A minibinder against an FeS cluster biogenesis domain-containing protein

The target, an FeS cluster biogenesis domain-containing protein from Bombilactobacillus mellifer, or possibly one domain of it: MTGQLFFRPEVAQRIQKAQKPGCVLVLDFEDGSGPFNQQALSCSFDVNFSLLVVPVQSVTTAYPLVVTSNLGPVYTKNNTKLYLDSTIVFQQPPHTRTIRMQNDSGMISGNIPLRVIKTAAKPD

The starting binder, of 87 residues: GSELAREYREAYEEFERLVVEDAPDEEIEAVVEEAIRLLEELLEQIPPEDRKSRRYYYRRLMFMKMIRRIVRKRMRRKRRRRRRSGQ

Structure prediction before any mutation:
């Protein structure tokens, strides 16, 4: 438990299966900014994060912070720093496909998506 | 109306700058409190029939209140660390 992020085995395996040469892992704090923002309308008050596997050339200045994990470096937004006073643990509860995200202060999000992003998304 | 929205955006940008610069948590909390105040005033002034704007700023208000909770938890943890290490 030595990195800033820790992916429990079930989550780590899913990420590693999605990884390809030239791709990096992004932890996206969905604050309404960035190229991968989905902006879903919701009555939920949960913090919105996403895990993204993207080509390194798709990482923009929106993700200037690089943090450590048991899967290597992870790009993230600066505001993620507010959650990094203790290790953020990602786990998949039994009998679910959901990814839970928590630190020493408690649960951050009960369900975050893992998305694999193609470089071929059409720019406007 | 739009003056409060501009003030909120400026407070949020200041919050982001303070986080980037590793400012003391007390300074971050102060800007977060200002952002919350501005959002509460915005929600009082947005017409009830403008549901899209009200929903947007209500979500921002809840988001900023969550951020305040996190910053306050960080402040409490840092005070406990100081006491254990002899202040």
């Amino acid at each position: 438990m030595t990195g800033q992020l820790f992916f429990r085995p079930e989550v780590a395996q899913r990420i590693q299966k999605a990884q390809k040469p030239g791709c990096v892992l992004v932890l996206d704090f969905e604050d309404g900014s960035g190229p991968f923002n989905q902006q879903a309308l919701s009555c939920s008050f949960d913090v919105n994060f996403s895990l993204l596997v993207v080509p390194v050339q798709s990482v923009t200045t929106a993700y200037p912070l690089v943090v450590t994990s048991n899967l290597g470096p992870v790009y993230t937004k600066n505001n993620t720093k507010l959650y990094l006073d203790s290790t953020i643990v990602f786990q998949q509860p039994p009998h679910t496909r959901t990814i839970r995200m928590q630190n020493d202060s408690g649960m951050i999000s009960g369900n975050i998506p893992l998305r694999v992003i193609k470089t071929a998304a059409k720019p406007d | 109306g739009s003056e409060l929205a501009r003030e909120y955006r400026e407070a949020y940008e200041e919050f982001e700058r303070l986080v980037v610069e590793d400012a003391p948590d007390e300074e971050i909390e102060a800007v977060v409190e200002e952002a919350i105040r501005l959002l509460e005033e915005l929600l009082e002034q947005i017409p009830p029939e403008d549901r899209k704007s009200r929903r947007y700023y209500y979500r921002r208000l809840m988001f900023m209140k969550m951020i305040r909770r996190i910053v306050r938890k960080r402040m409490r943890r840092k005070r406990r660390r100081r006491r254990r290490s002899g202040q």

The site on the target combines a helical stretch (Asn78, Asn79, Lys81, Leu82, Tyr83), the strand residue Phe29, and loops bearing Asp31, Phe45, Val47, Asp85 and Ser105. The binder's first helix lies against the helical stretch, while its third runs from the loops past Phe29 to Leu82. All structures and outcomes here are computed predictions, and none comes from an assay. Each mutant is made from the running best and compared with it.

Mutant 1. The binder's arginine 55, in the third helix and without a lasting target contact, is changed to alanine. The modelled interface is essentially unchanged. Alanine makes no steady contact either, so the long, charged side chain seems dispensable here. The starting design remains the running best.

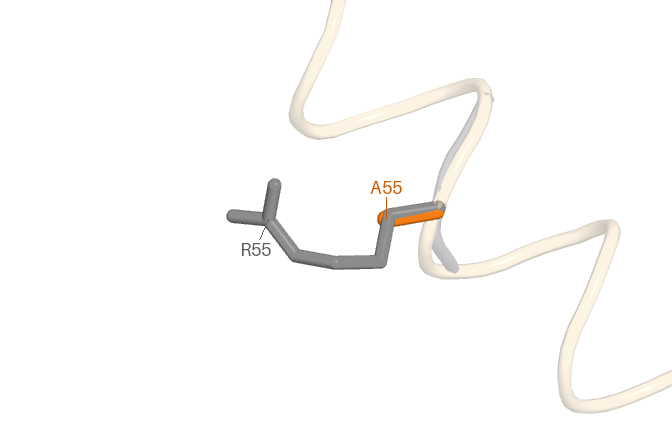
Arginine 55 to alanine, with the old binder laid onto the new pose, the old side chain gray and the new orange; target residues, blue in these close-ups, are too distant to be drawn. In every panel, a dashed line is a polar contact in that particular model; the text counts only contacts that most of the models share.

Mutant 2. Isoleucine 67 to valine shortens a third-helix side chain that rests on the target's Leu82. The modelled interface deteriorates, and the binder can no longer be placed with confidence. Valine is just as much a branched hydrocarbon but has one carbon fewer, which suggests that reach matters here. The replacement is dropped.

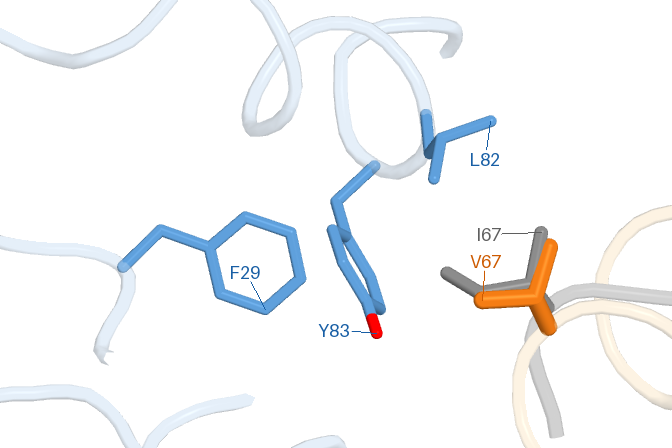
Isoleucine 67 to valine, with the target's Phe29, Leu82 and Tyr83.

Mutant 3. Phenylalanine 15 to tyrosine is paired with valine 71 to glutamate. Phe15, in the first helix, lies against the target's Asn79 and Leu82, and Val71, in the third, grazes Leu82. The mutant is inferior by the score and yields no reliable pose. Both replacements bring polar groups toward a leucine, which cannot repay the water they would shed. Either could be responsible, and neither is kept.

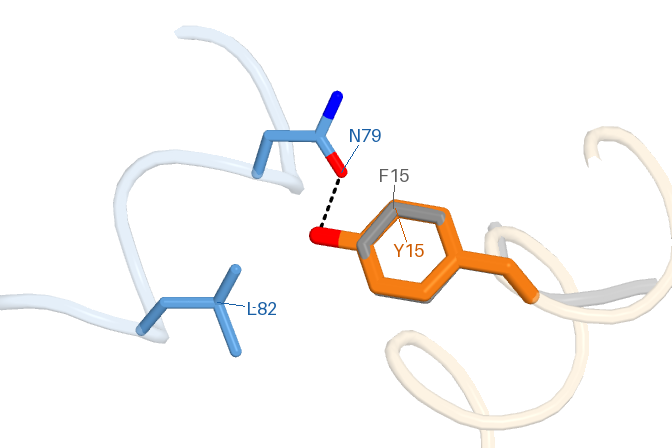
Phenylalanine 15 to tyrosine, with the target's Asn79 and Leu82.

Mutant 4. The replacements are valine 19 to threonine and phenylalanine 63 to lysine. In the first helix, Val19 touches the target's Lys81 and Leu82; in the third, Phe63 covers the target's Phe29 and Asp31. The modelled interface deteriorates, leaving the binding arrangement uncertain. Lysine might in principle pair with Asp31, but trading two nonpolar side chains for polar ones probably costs packing, in shares that cannot be separated. Both are discarded.

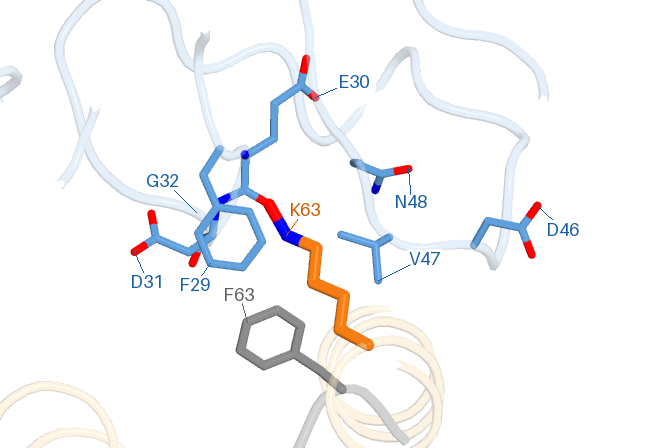
Phenylalanine 63 to lysine, with target residues including Phe29, Asp31 and Val47.

Mutant 5. Valine 20 to aspartate alters a first-helix residue that leans on the target's Asn78, and arginine 55 to lysine accompanies it. The score is about level. Asp20 forms a hydrogen bond to Asn78 and, through its backbone, another to the target's Lys81, while Lys55 brushes the target's Cys43. The new bonds may only offset the cost of partly burying a charge. The running best stands.

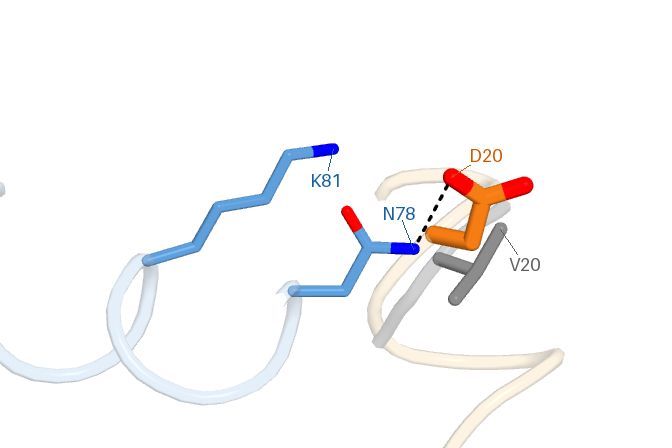
Valine 20 to aspartate, with the target's Asn78 and Lys81.

Mutant 6. Arginine 55 to methionine puts a nonpolar chain where the arginine has no regular partner. The modelled interface holds steady. Met55 finds no partner either, and although the binder's Tyr12 gains a hydrogen bond to the target's Asp31, no advantage follows. Position 55 appears indifferent to side-chain chemistry, and arginine stays.

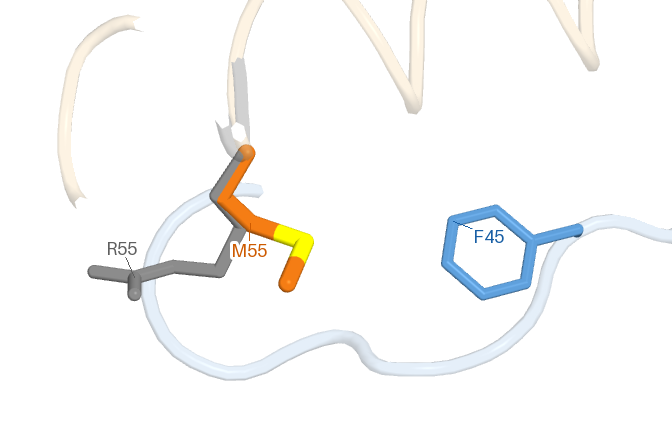
Arginine 55 to methionine, with the old binder laid onto the new pose and the target's Phe45.

Mutant 7. Glutamate 34 to arginine reverses a second-helix charge that has no steady target contact, and tyrosine 58 to methionine removes a third-helix ring that lies on the target's Phe45. By the score, little changes. Neither new residue holds a contact, so the ring's packing against Phe45 seems to contribute little. The pair is not carried forward.

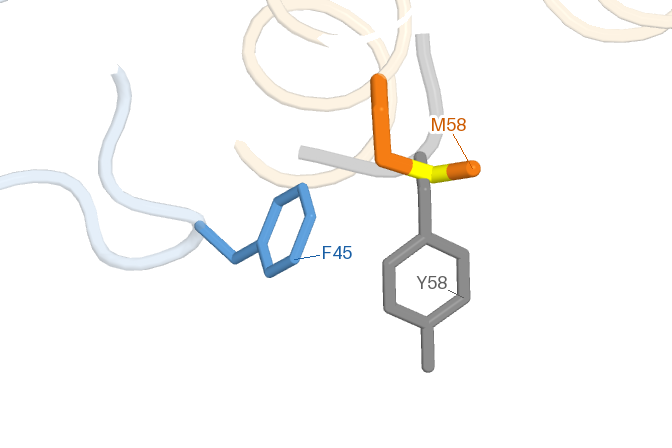
Tyrosine 58 to methionine, with the target's Phe45.

Mutant 8. Arginine 74, in the third helix, hydrogen-bonds to the backbone of the target's Lys81 and lies against Leu82; it is changed to lysine. The modelled interface is comparable. Lys74 bonds instead to the backbone of Leu82 and forms a salt bridge with the target's Asp85, apparently an even exchange. Arginine is retained.

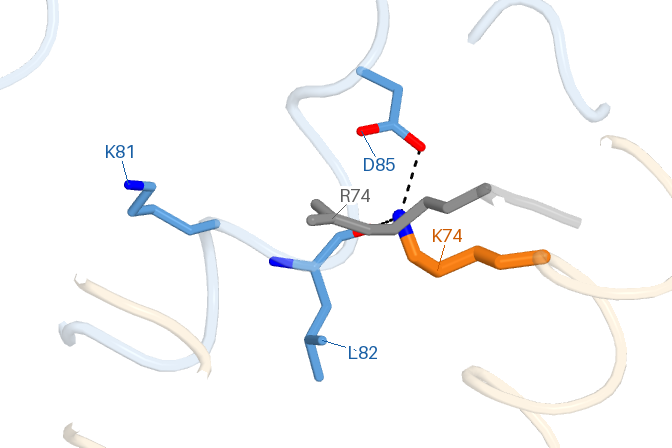
Arginine 74 to lysine, with the target's Lys81, Leu82 and Asp85.

Mutant 9. Valine 20 to alanine trims the first-helix side chain that meets the target's Asn78. The modelled interface improves greatly. Ala20 still touches Asn78, and its backbone now hydrogen-bonds to the target's Lys81. Asp20 makes that bond too without a net gain, so the bond alone is an insufficient explanation. More likely, a small, uncharged side chain lets the helix settle closely at little cost. This mutant becomes the running best.

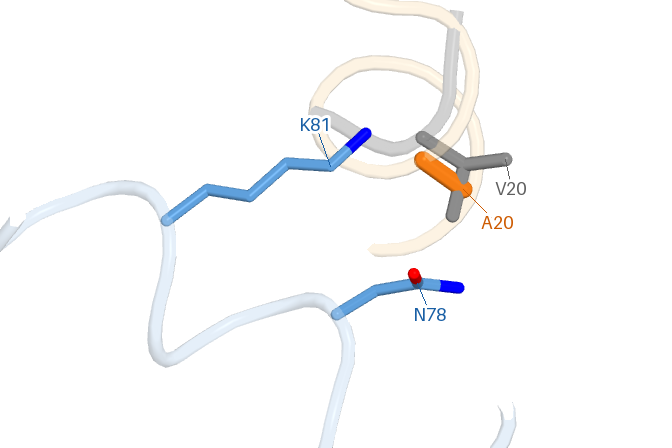
Valine 20 to alanine, with the target's Asn78 and Lys81.

Mutant 10. Glutamate 16 to tyrosine is combined with aspartate 22 to glutamine. Glu16, in the first helix, sits near the like charge of the target's Asp31, and Asp22, in the following loop, forms a salt bridge with the target's Lys81. The mutant is far inferior by the score, and no dependable pose emerges. Any relief of repulsion may be outweighed by tyrosine's bulk, by the loss of the charge facing Lys81, or by both. Neither replacement is kept.

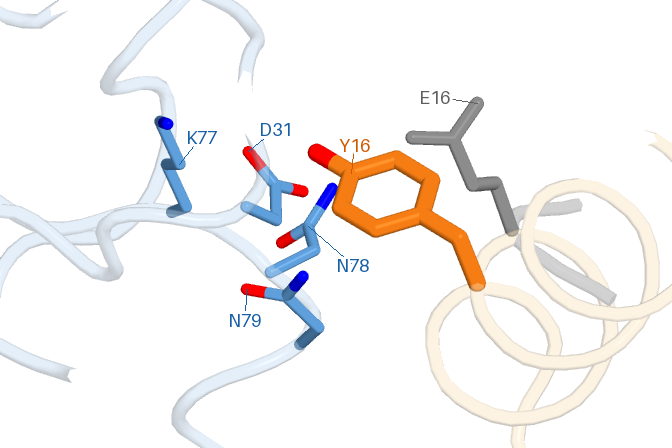
Glutamate 16 to tyrosine, with the target's Asp31, Lys77, Asn78 and Asn79.

Mutant 11. Alanine 20 goes to isoleucine and phenylalanine 63 to methionine. Ala20 meets the target's Asn78 and Lys81, and Phe63 its Phe29 and Asp31. The modelled interface deteriorates sharply. Both new residues keep those partners, and elsewhere the binder's Phe15 loses the target's Asn79 while Tyr12, Ile67 and Val71 gain contacts, so the contacts scarcely explain the result. Renewed bulk at position 20 would fit mutant 9, but the missing ring at 63 may also matter. Both replacements are set aside.

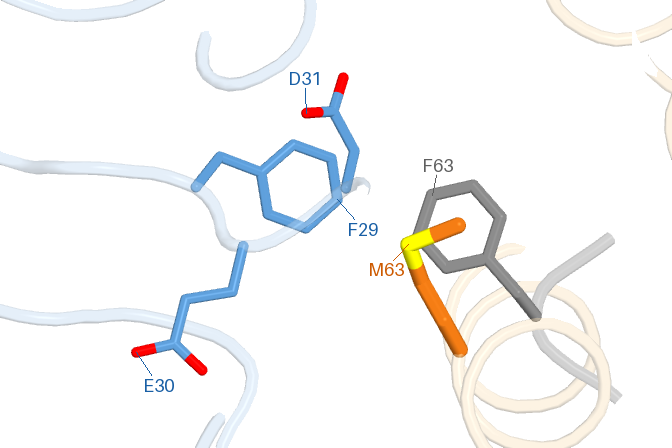
Phenylalanine 63 to methionine, with the target's Phe29, Glu30 and Asp31.

Mutant 12. Arginine 74 to lysine returns, now with arginine 77 to alanine. In the third helix, Arg74 engages the target's Lys81 backbone and Leu82, and Arg77 forms a salt bridge with its Asp85. By the score, the result is markedly inferior. Lys74 contacts Leu82 and takes over the bridge, while Ala77 only skims the target's Ser105. The binder's Ile67 gains the target's Phe29, but Phe15 loses Leu82. Lys74 alone is tolerated in an earlier background, so the cause may be the removal of both arginines, though that is unproven. The running best keeps them.

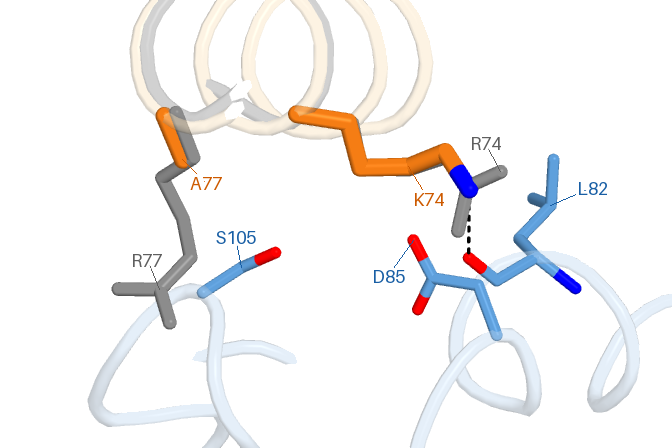
Arginine 74 to lysine and arginine 77 to alanine, with the old binder laid onto the new pose and the target's Leu82, Asp85 and Ser105.

Mutant 13. Arginine 77 to alanine is tried with lysine 78 to alanine. The binder's Arg77 pairs with the target's Asp85, whereas the neighboring lysine has no consistent contact. The modelled interface is much the same. Neither alanine engages the target, so the bridge seems expendable while Arg74 is present, which supports a combined effect in mutant 12. Nothing is carried forward.

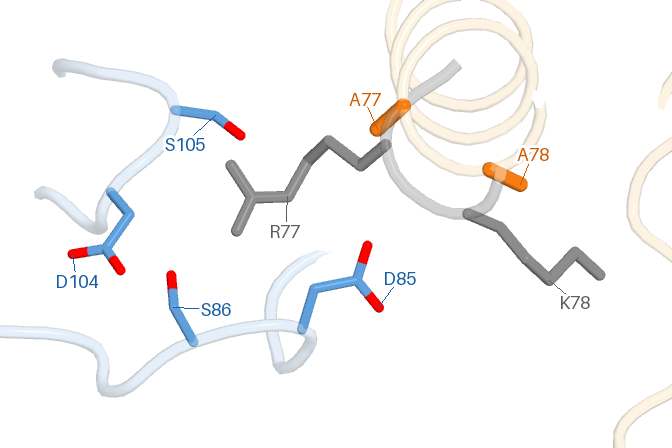
Arginine 77 to alanine and lysine 78 to alanine, with the target's Asp85, Ser86, Asp104 and Ser105.

Mutant 14. Glutamate 16 to aspartate shortens the acid near the target's Asp31, and isoleucine 67 to methionine alters the residue resting on its Leu82. The modelled interface improves. Asp16 hydrogen-bonds to the target's Asn78, and Met67 reaches its Phe29. The binder's Met66 also meets Phe29, Val71 settles on Leu82, and Lys73 bonds to the backbone of the target's Ser105. Eased repulsion and longer nonpolar reach are both plausible causes, and neither is isolated. Both replacements enter the running best.

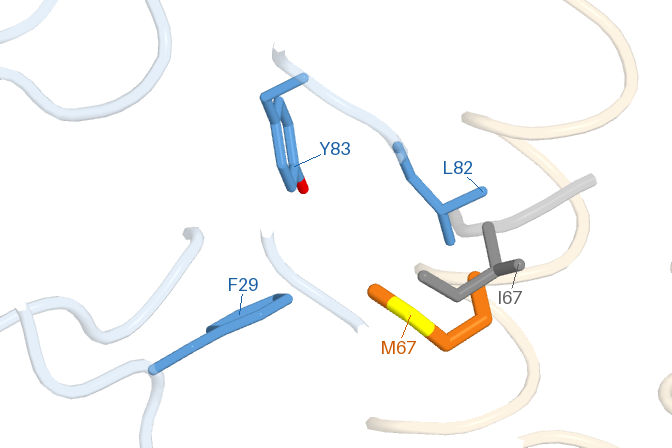
Isoleucine 67 to methionine, with the target's Phe29, Leu82 and Tyr83.

Mutant 15. Methionine 67 to glutamine substitutes a polar chain of similar length for the one lying on the target's Phe29. The mutant is inferior by the score. Gln67 hydrogen-bonds to the target's Tyr83, but the binder's Met62 and Met66 lose Phe45 and Phe29 respectively, and Val19 loses a backbone bond to Lys81. Taken with mutant 2, this suggests that position 67 needs nonpolar character as well as reach. Methionine stays.

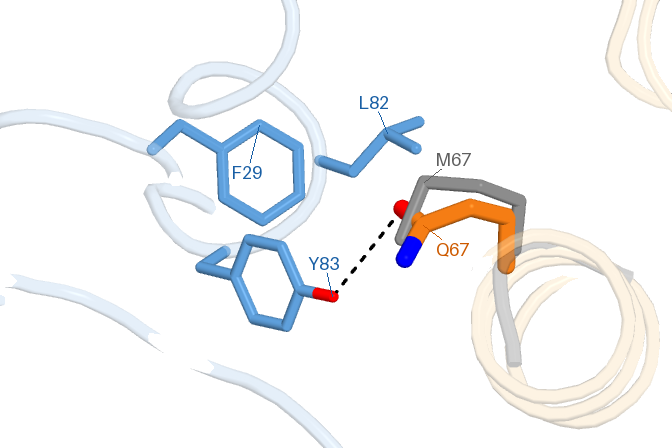
Methionine 67 to glutamine, with the target's Phe29, Leu82 and Tyr83.

Mutant 16. Arginine 59, in the third helix and now hydrogen-bonded to the backbone of the target's Gln39, is changed to alanine. The modelled interface shows no real change. Ala59 touches the target's Leu41, so either the bond is worth little or this small contact compensates. The running best is unaltered.

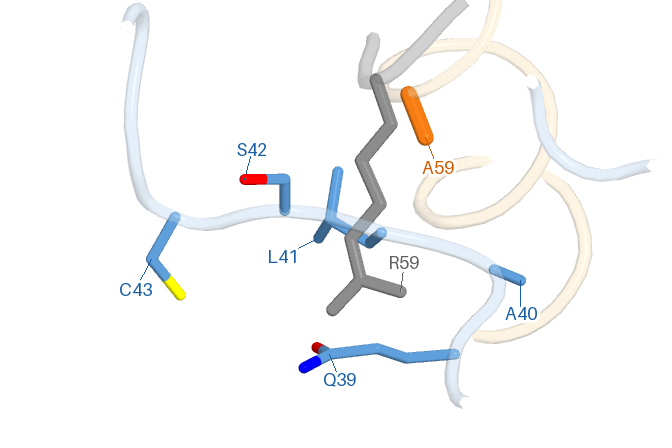
Arginine 59 to alanine, with the target's loop from Gln39 to Cys43.

Mutant 17. Leucine 39 to alanine affects a second-helix residue with no persistent target contact, and methionine 66 to isoleucine a third-helix residue lying on the target's Phe29 and Val47. The mutant is superior by the score. Ile66 packs against the target's Phe29 and Phe45, while Ala39 stays out of the interface. The binder's Val19, Tyr58 and Phe63 gain the target's Asn78, Cys43 and Asn79 respectively, and Tyr12 loses its bond to Asn79. A less flexible, branched side chain may suit the two rings, although an indirect effect of Ala39 cannot be excluded. Both replacements are kept.

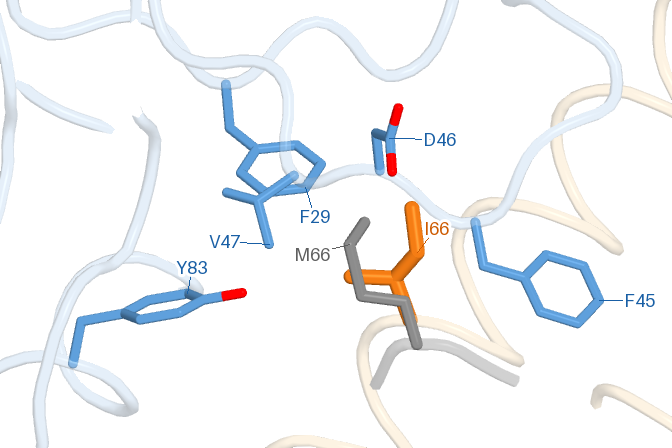
Methionine 66 to isoleucine, with target residues including Phe29, Phe45 and Val47.

The best design overall carries Asp16, Ala20, Ala39, Ile66 and Met67. It is far superior to the start by the score, and its interface is predicted with confidence.

Its sequence: GSELAREYREAYEEFDRLVAEDAPDEEIEAVVEEAIRLAEELLEQIPPEDRKSRRYYYRRLMFMKIMRRIVRKRMRRKRRRRRRSGQ

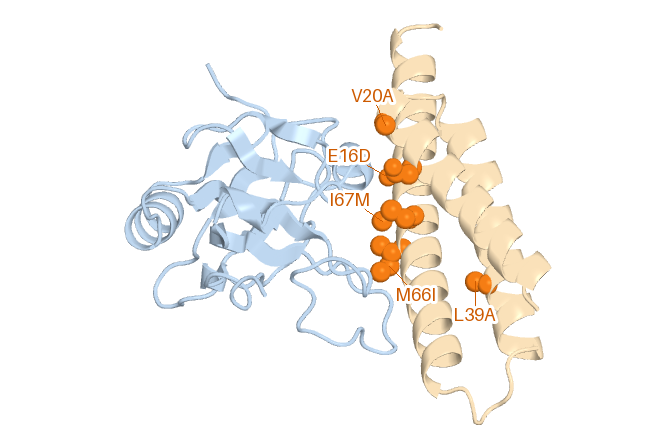
The final complex, with the target pale blue, the binder pale orange and the side chains that differ from the start as orange spheres.

For this target, the predictions favor nonpolar cover over Phe29, Phe45 and Leu82. The binder supplies it with Phe63, Ile66 and a long, nonpolar residue at 67 for the aromatic rings, and with Phe15, Val19, Ile70 and Val71 around the leucine. Beside the target's Asn78 and Lys81, they favor alanine at binder position 20, the clearest single gain, and are consistent with a short acid at 16 and an acid at 22. Near the target's Asp85, they favor keeping at least one of the binder's arginines 74 and 77. Binder positions 34, 55, 58, 59 and 78 appear tolerant.

The predictions disfavor a shortened or polar side chain at binder position 67. On the weaker evidence of paired replacements, they also disfavor bulk at 16 or 20, loss of the ring at 63, and polar groups facing the target's Leu82. An added hydrogen bond, on its own, is no assurance of a better modelled interface.